Tuning a nanobody against an HPr domain-containing protein

The target is an HPr domain-containing protein from Coriobacteriaceae, possibly one domain of it: MVEFTHVVQGRAGLHARPVAEICSFAGSYDGKITLAFSGQTVSTTDVMGVMGLGARQGDELRFSVEGPDEQSTADRLRAKLESCL

The starting nanobody, numbered sequentially like the target: EVQLVESGGGLVQPGRSLTLSCAASGFTVSDYVSGWYRQAPGKQRELVAAIIDGYTLYADSVKGRFTISRDNAKNSIYLQMNSLRPEDTALYYCAILIVRRLPSGTTRSYAYWGQGTQVTVSS

All structures and binding effects described here are computed predictions, and none is a measurement.

What happens with S34L in the binder's CDR1 loop and D53L in CDR2?

Result: The pair is predicted to be neutral. Ser34 only grazes the target's Met48, and Leu34 makes no lasting contact. Leu53 rests against target Ala16 just as Asp53 does, so a hydrophobic side chain brings no evident advantage there. The binder's Val33 also loses contact with Met48. The starting design remains the best design so far.

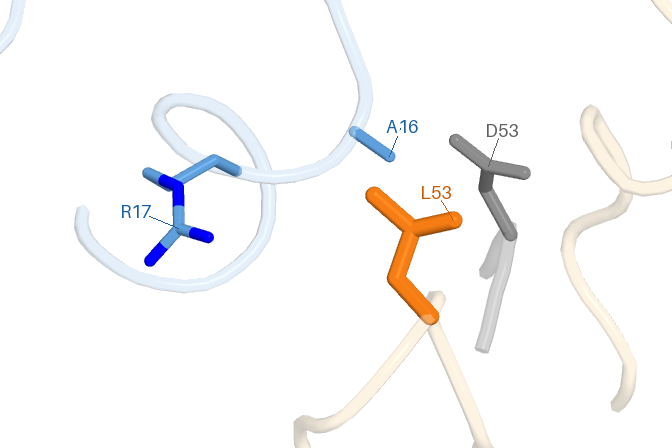
D53L beside target Ala16 and Arg17, with the old side chain in gray, the new one in orange and target residues in blue. Only one of the repeated predictions is pictured each time, with dashes for its possible hydrogen bonds; some don't hold up in repeat predictions, and the text doesn't count them.

What do V33F in CDR1 and A111M in CDR3 do?

Result: They bring a large predicted gain. Ala111 has no steady partner, whereas the longer, flexible Met111 reaches the target's Met48. Val33 touches target Met48 and Met51, while Phe33 leans on Met51 alone. Elsewhere, binder residues Leu47, Ala50 and Leu97 pick up contacts with target Asp46, Met48 and Gly52, respectively. Better burial of the hydrophobic Met48 is a plausible explanation, though the two changes cannot be separated. Both are carried forward.

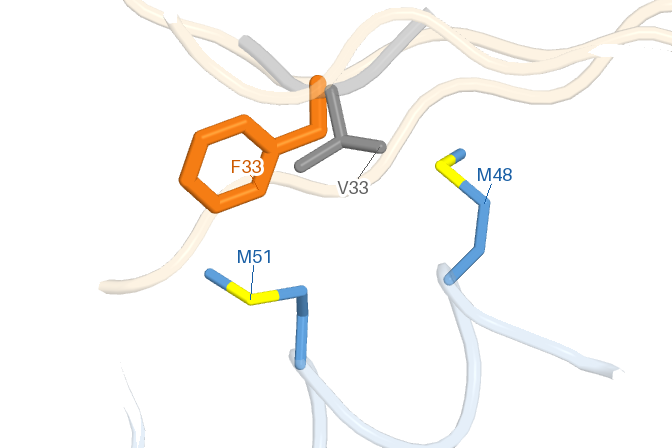
V33F with target Met48 and Met51.

How does this new design respond to F33Y in CDR1 and Y55T in CDR2?

Result: Predicted affinity falls. Tyr33 keeps the contact that Phe33 makes with target Met51. The clearer difference is at binder position 55, where tyrosine lies across the target's helical residues Ala16, Arg17 and Ala20, and threonine holds on to none of them. Losing that broad ring probably contributes, and neither change is kept.

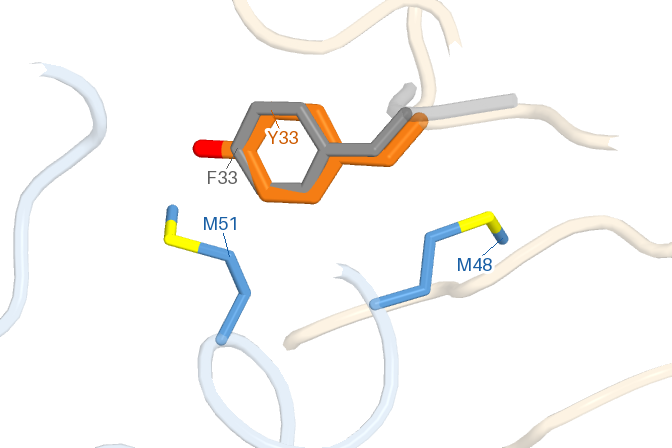
F33Y with target Met48 and Met51.

What about R108E and M111I, both in CDR3?

Result: The variant is predicted to be strongly deleterious. Binder position 108 has no stable target contact with either charge. Ile111 only brushes target Met48, and the binder's Leu47 and Ala50 lose their contacts with target Asp46 and Met48. Isoleucine is hydrophobic but shorter than methionine and branched near the backbone, which suggests that reach and shape matter here. The charge reversal may also play a part.

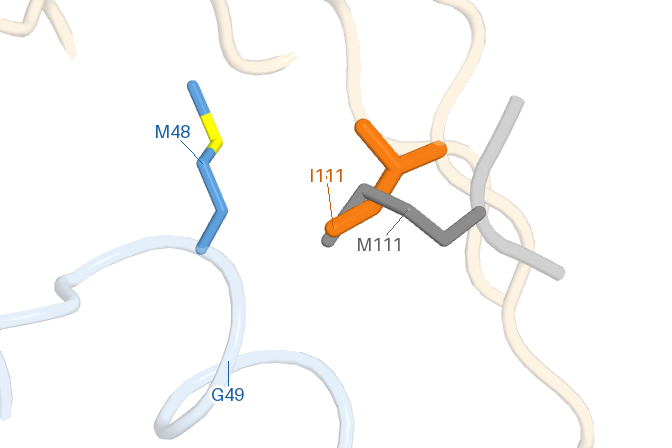
M111I near target Met48 and Gly49.

How do F33A in CDR1 and I52L in CDR2 fare together?

Result: Predicted affinity is about unchanged. Leu52 meets the same target residues as Ile52: Ala16, Val19, Val47 and Met51. Ala33 gives up Met51 and only skims target Met48, while binder Tyr37, Asp53 and Thr107 lose their packing against target Met48, Ala16 and Gly54. The contacts do not explain why these losses cost so little, but the ring at position 33 appears dispensable, at least alongside Leu52. The best design so far keeps Phe33 and Ile52.

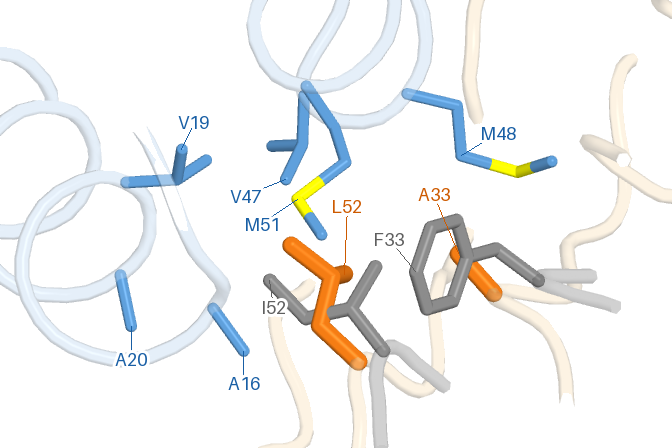
I52L and F33A among target Ala16, Val19, Ala20, Val47, Met48 and Met51.

What follows from L97S and R101F in CDR3?

Result: A large predicted loss follows. In the best design so far, Leu97 sits against target Met48, Met51 and Gly52, and Arg101 lies against target Arg56 despite their shared positive charge. The variant cannot be placed reliably on the target, so its contacts are unknown. A small, polar serine would plausibly cover the methionines poorly, although either change could be responsible.

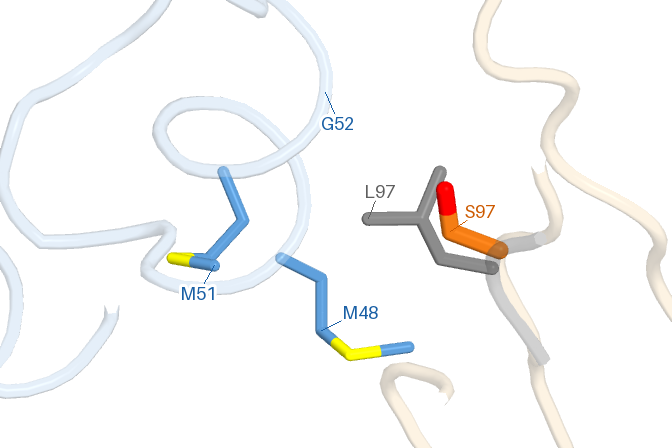
L97S laid onto the earlier design's pose, with target Met48, Met51 and Gly52.

What is the effect of L97Y and T107G, also in CDR3?

Result: Predicted affinity drops sharply, and the modelled complex is too uncertain to read. Tyrosine may be too bulky for the space Leu97 occupies beside the target's methionines. Glycine, meanwhile, removes the side chain of Thr107, a residue that touches target Gly54, and could loosen the loop.

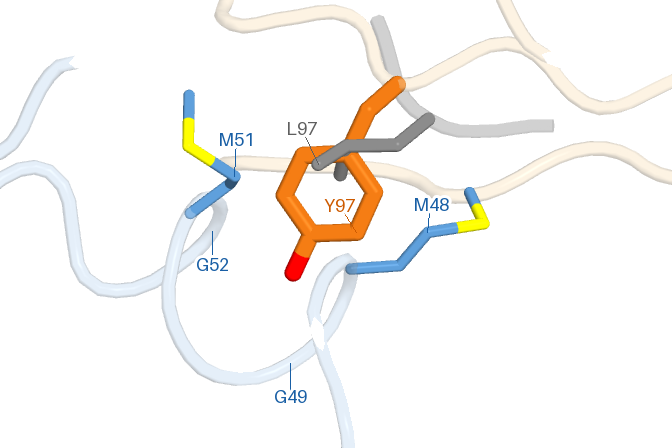
L97Y beside target Met48, Gly49, Met51 and Gly52.

What if CDR1 takes both F33Y and G35L?

Result: This is predicted to be highly deleterious, with no dependable binding arrangement. Before the change, Phe33 touches target Met51 and Gly35 lies at the edge of target Met48. Tyr33 keeps its Met51 contact when paired with Y55T, so suspicion falls more on Leu35, which adds a sizeable side chain where there may be no room for one.

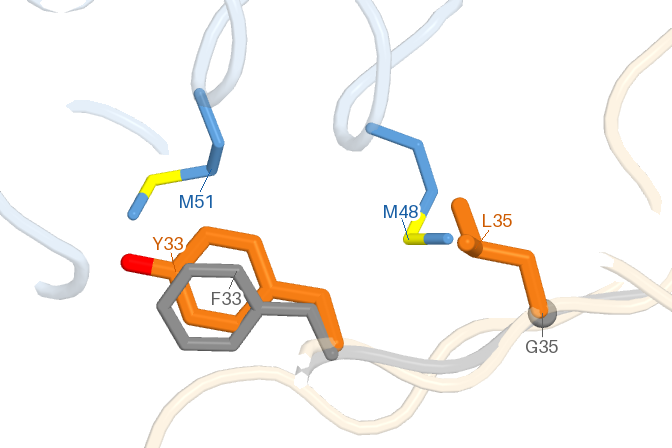
F33Y and G35L laid onto the earlier design's pose, with target Met48 and Met51.

How does CDR2 respond to I52V and D53W?

Result: The predicted loss is large. Ile52 normally nestles among target Ala16, Val19, Val47 and Met51, with the binder's Asp53 against Ala16. Valine could underfill that hydrophobic patch, and tryptophan could crowd its rim. With no trustworthy model of this complex, both ideas remain conjecture.

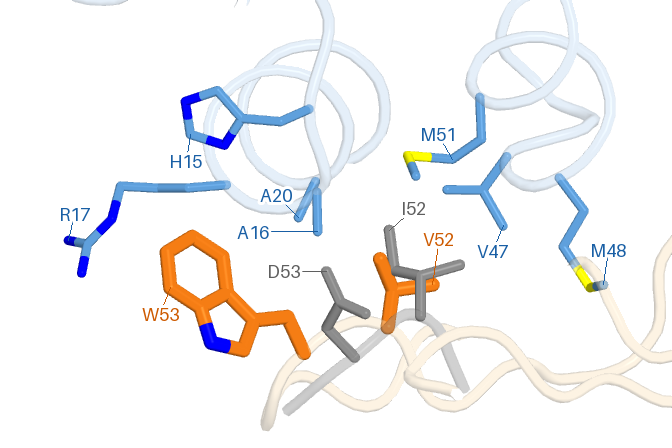
I52V and D53W with target residues including Ala16, Arg17, Val47 and Met51.

What comes of pairing I52L in CDR2 with M111Q in CDR3?

Result: Predicted affinity falls steeply. Leu52 retains target Ala16, Val47 and Met51 but misses Val19. Gln111 still touches target Met48, now joined by binder Ala95 and Trp113, and binder Phe33 gains target Val47. However, the target's Asp46 loses its hydrogen bond with binder Tyr37 and its packing with both Tyr37 and Leu47. Since I52L also appears in a neutral variant, Gln111 is the likelier cause. Its polar amide may suit Met48 poorly even though it reaches that far.

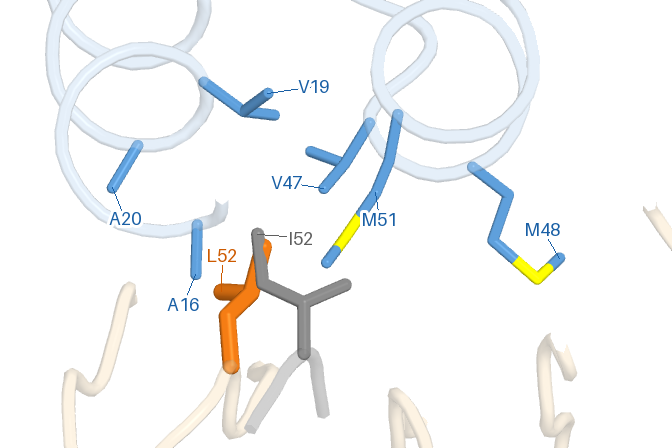
I52L among target Ala16, Val19, Ala20, Val47, Met48 and Met51.

Where do I52Y in CDR2 and S109P in CDR3 lead?

Result: They lead to a predicted loss. Of Ile52's target partners, Tyr52 keeps only Ala16. Pro109 touches target Met51, Gly52 and Gly54 but cannot donate the hydrogen bond that Ser109 makes to the Gly52 backbone. The binder's Phe33 gains target Ala16 and Val47, while its Leu47 loses Val47 and its Asp53 and Tyr55 lose Ala16. The new contacts apparently do not make up for the disturbed packing and missing bond.

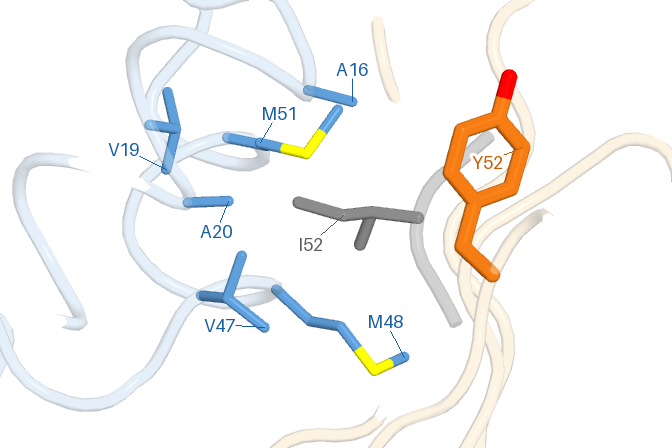
I52Y with target Ala16, Val19, Ala20, Val47, Met48 and Met51.

What happens when CDR3 carries L97G and S109G?

Result: The pair is predicted to be strongly deleterious, and no reliable complex emerges. The changes strip away the leucine that covers target Met48, Met51 and Gly52, along with the side chain of the serine that bonds to Gly52. Two glycines may also make the loop more flexible and costlier to hold in a binding shape.

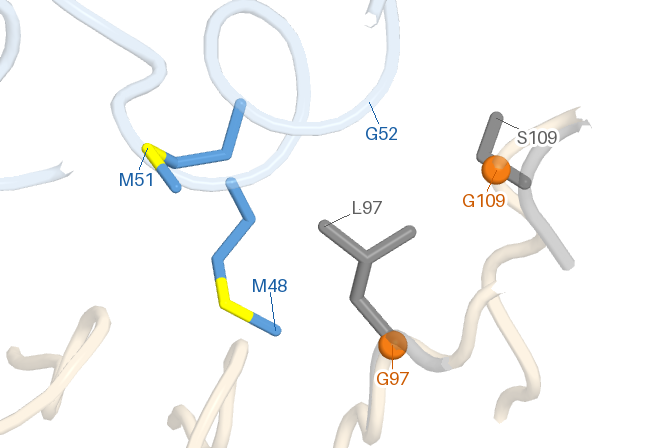
L97G and S109G laid onto the earlier design's pose, with target Met48, Met51 and Gly52.

What about G35I in CDR1 with R101A in CDR3?

Result: There is a large predicted loss, and the binder's placement becomes uncertain. Alanine removes the like-charge pairing of binder Arg101 with target Arg56, but also the long side chain that packs there. Isoleucine adds bulk where Gly35 just reaches target Met48. Crowding would fit both this variant and the one with G35L, though neither isolates position 35.

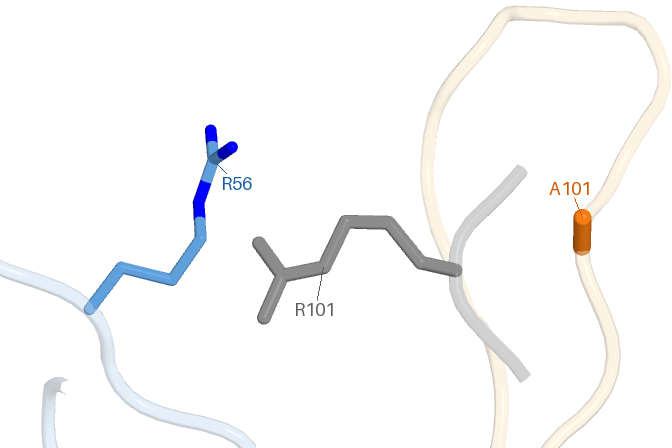
R101A laid onto the earlier design's pose, with target Arg56.

How do Y55S in CDR2 and T107N in CDR3 fare?

Result: Predicted affinity falls a long way. Ser55 loses the tyrosine's hold on target Ala16, Arg17 and Ala20, and Asn107 loses the threonine's contact with target Gly54. Binder Tyr37 also comes away from target Met48, and the backbone of binder Gly105 no longer bonds to target Arg56. As with Y55T, a small polar residue seems a poor substitute for the ring, though the CDR3 losses may matter too.

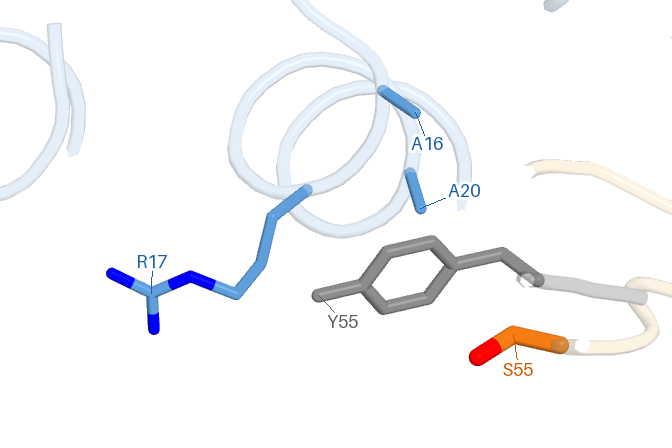
Y55S beside target Ala16, Arg17 and Ala20.

What do A95V and L97Y do in CDR3?

Result: They are predicted to be highly deleterious, leaving no credible bound structure to inspect. Ala95 sits at the fringe of target Met48, and Leu97 lies directly against it, so enlarging both may overfill the space. Serine, glycine and tyrosine at position 97 all accompany large predicted losses, which suggests a preference for a medium-sized hydrophobic residue.

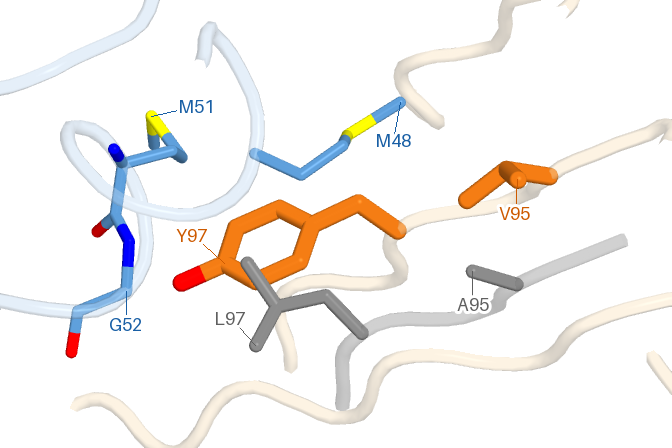
L97Y and A95V with target Met48, Met51 and Gly52.

What is the effect of L57F in CDR2 and V99Q in CDR3?

Result: Predicted affinity rises. Phe57 meets target Ala20 and Val47, as Leu57 does, but offers a broader hydrophobic face. Val99 hardly reaches target Met51, whereas the longer Gln99 forms a hydrogen bond to its backbone. Either change could account for the gain, which comes even though binder Leu97 loses contact with target Met48. Both join V33F and A111M in the best design so far.

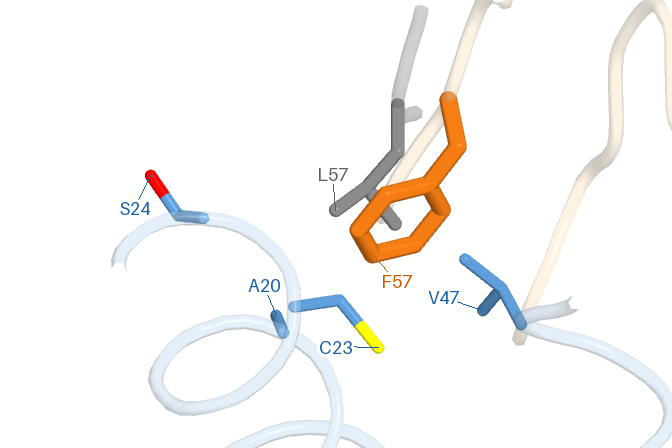
L57F with target Ala20, Cys23, Ser24 and Val47.

How does the binder respond to G54E in its CDR2 and T106R in its CDR3?

Result: The pair is predicted to be beneficial. Binder position 54 has no steady target contact before or after. Thr106 has none either, but Arg106 lies against target Arg56. Arginines can stack their flat ends despite repelling each other, which may help here, but the contacts explain this gain only in part. Both changes are carried forward.

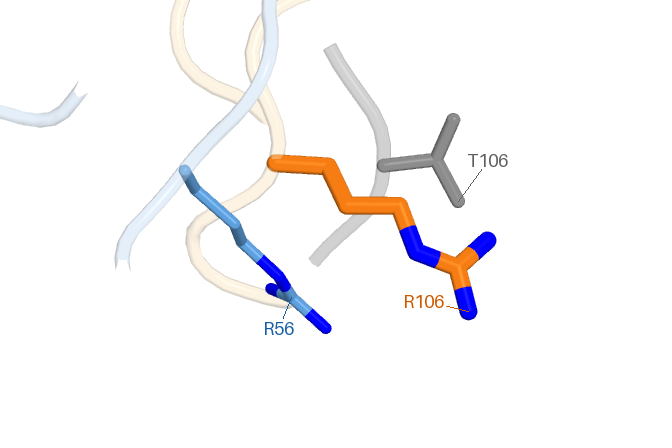
T106R beside target Arg56.

What happens with F33A in CDR1 and Q99V in CDR3?

Result: The variant shows a predicted loss. Ala33 touches target Met48 in place of Met51, and Val99 gives up the hydrogen bond to the Met51 backbone. Binder Arg106 also stops packing against target Arg56, while binder Arg101 brings its positive charge close to that residue. Because F33A appears earlier in a neutral variant, losing Gln99 is the more likely cause, though the surrounding design differs. Neither change is kept.

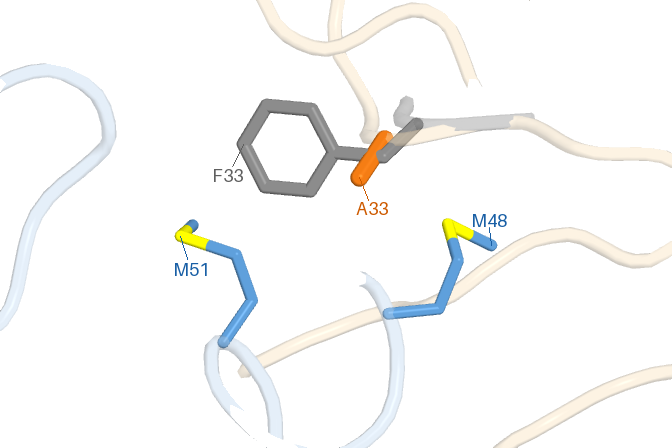
F33A with target Met48 and Met51.

The best design overall carries V33F, G54E, L57F, V99Q, T106R and A111M, with a confidently modelled interface and a large predicted gain over the start: EVQLVESGGGLVQPGRSLTLSCAASGFTVSDYFSGWYRQAPGKQRELVAAIIDEYTFYADSVKGRFTISRDNAKNSIYLQMNSLRPEDTALYYCAILIQRRLPSGRTRSYMYWGQGTQVTVSS

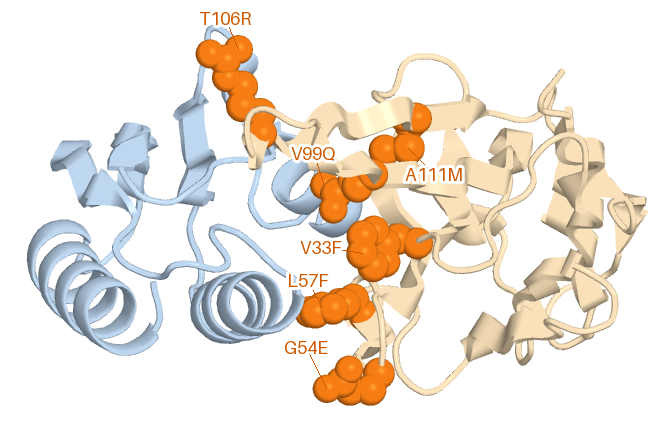
The whole final complex, with the target in pale blue, the binder in pale orange and the side chains that differ from the start as orange spheres.

What does this target want from a binder? Every variant makes two changes, so preferences at single positions are inferences. Above all, the predictions favor well-fitted hydrophobic cover for the target's Val47, Met48 and Met51. On the binder, that means a long, flexible methionine at 111 against Met48, leucine at 97 against Met51 and neighboring Gly52, and isoleucine or perhaps leucine at 52. Aromatic rings suit the target helix running from Ala16 to Cys23, with binder Tyr55 over Ala16, Arg17 and Ala20, and Phe57 over Ala20, Cys23 and nearby Val47. The binder's Phe33 touches Met51 but appears less essential.

Around this core, the predictions favor hydrogen bonds from the binder's framework Tyr37 to target Asp46, and from its Gln99 and Ser109 to the backbones of target Met51 and Gly52. Binder Glu54 and Arg106 are favored as a pair, for less certain reasons. The binder changes that the predictions argue against are bulk at 35, small polar residues at 55, tyrosine at 52, much smaller or larger residues at 97, and isoleucine or glutamine at 111.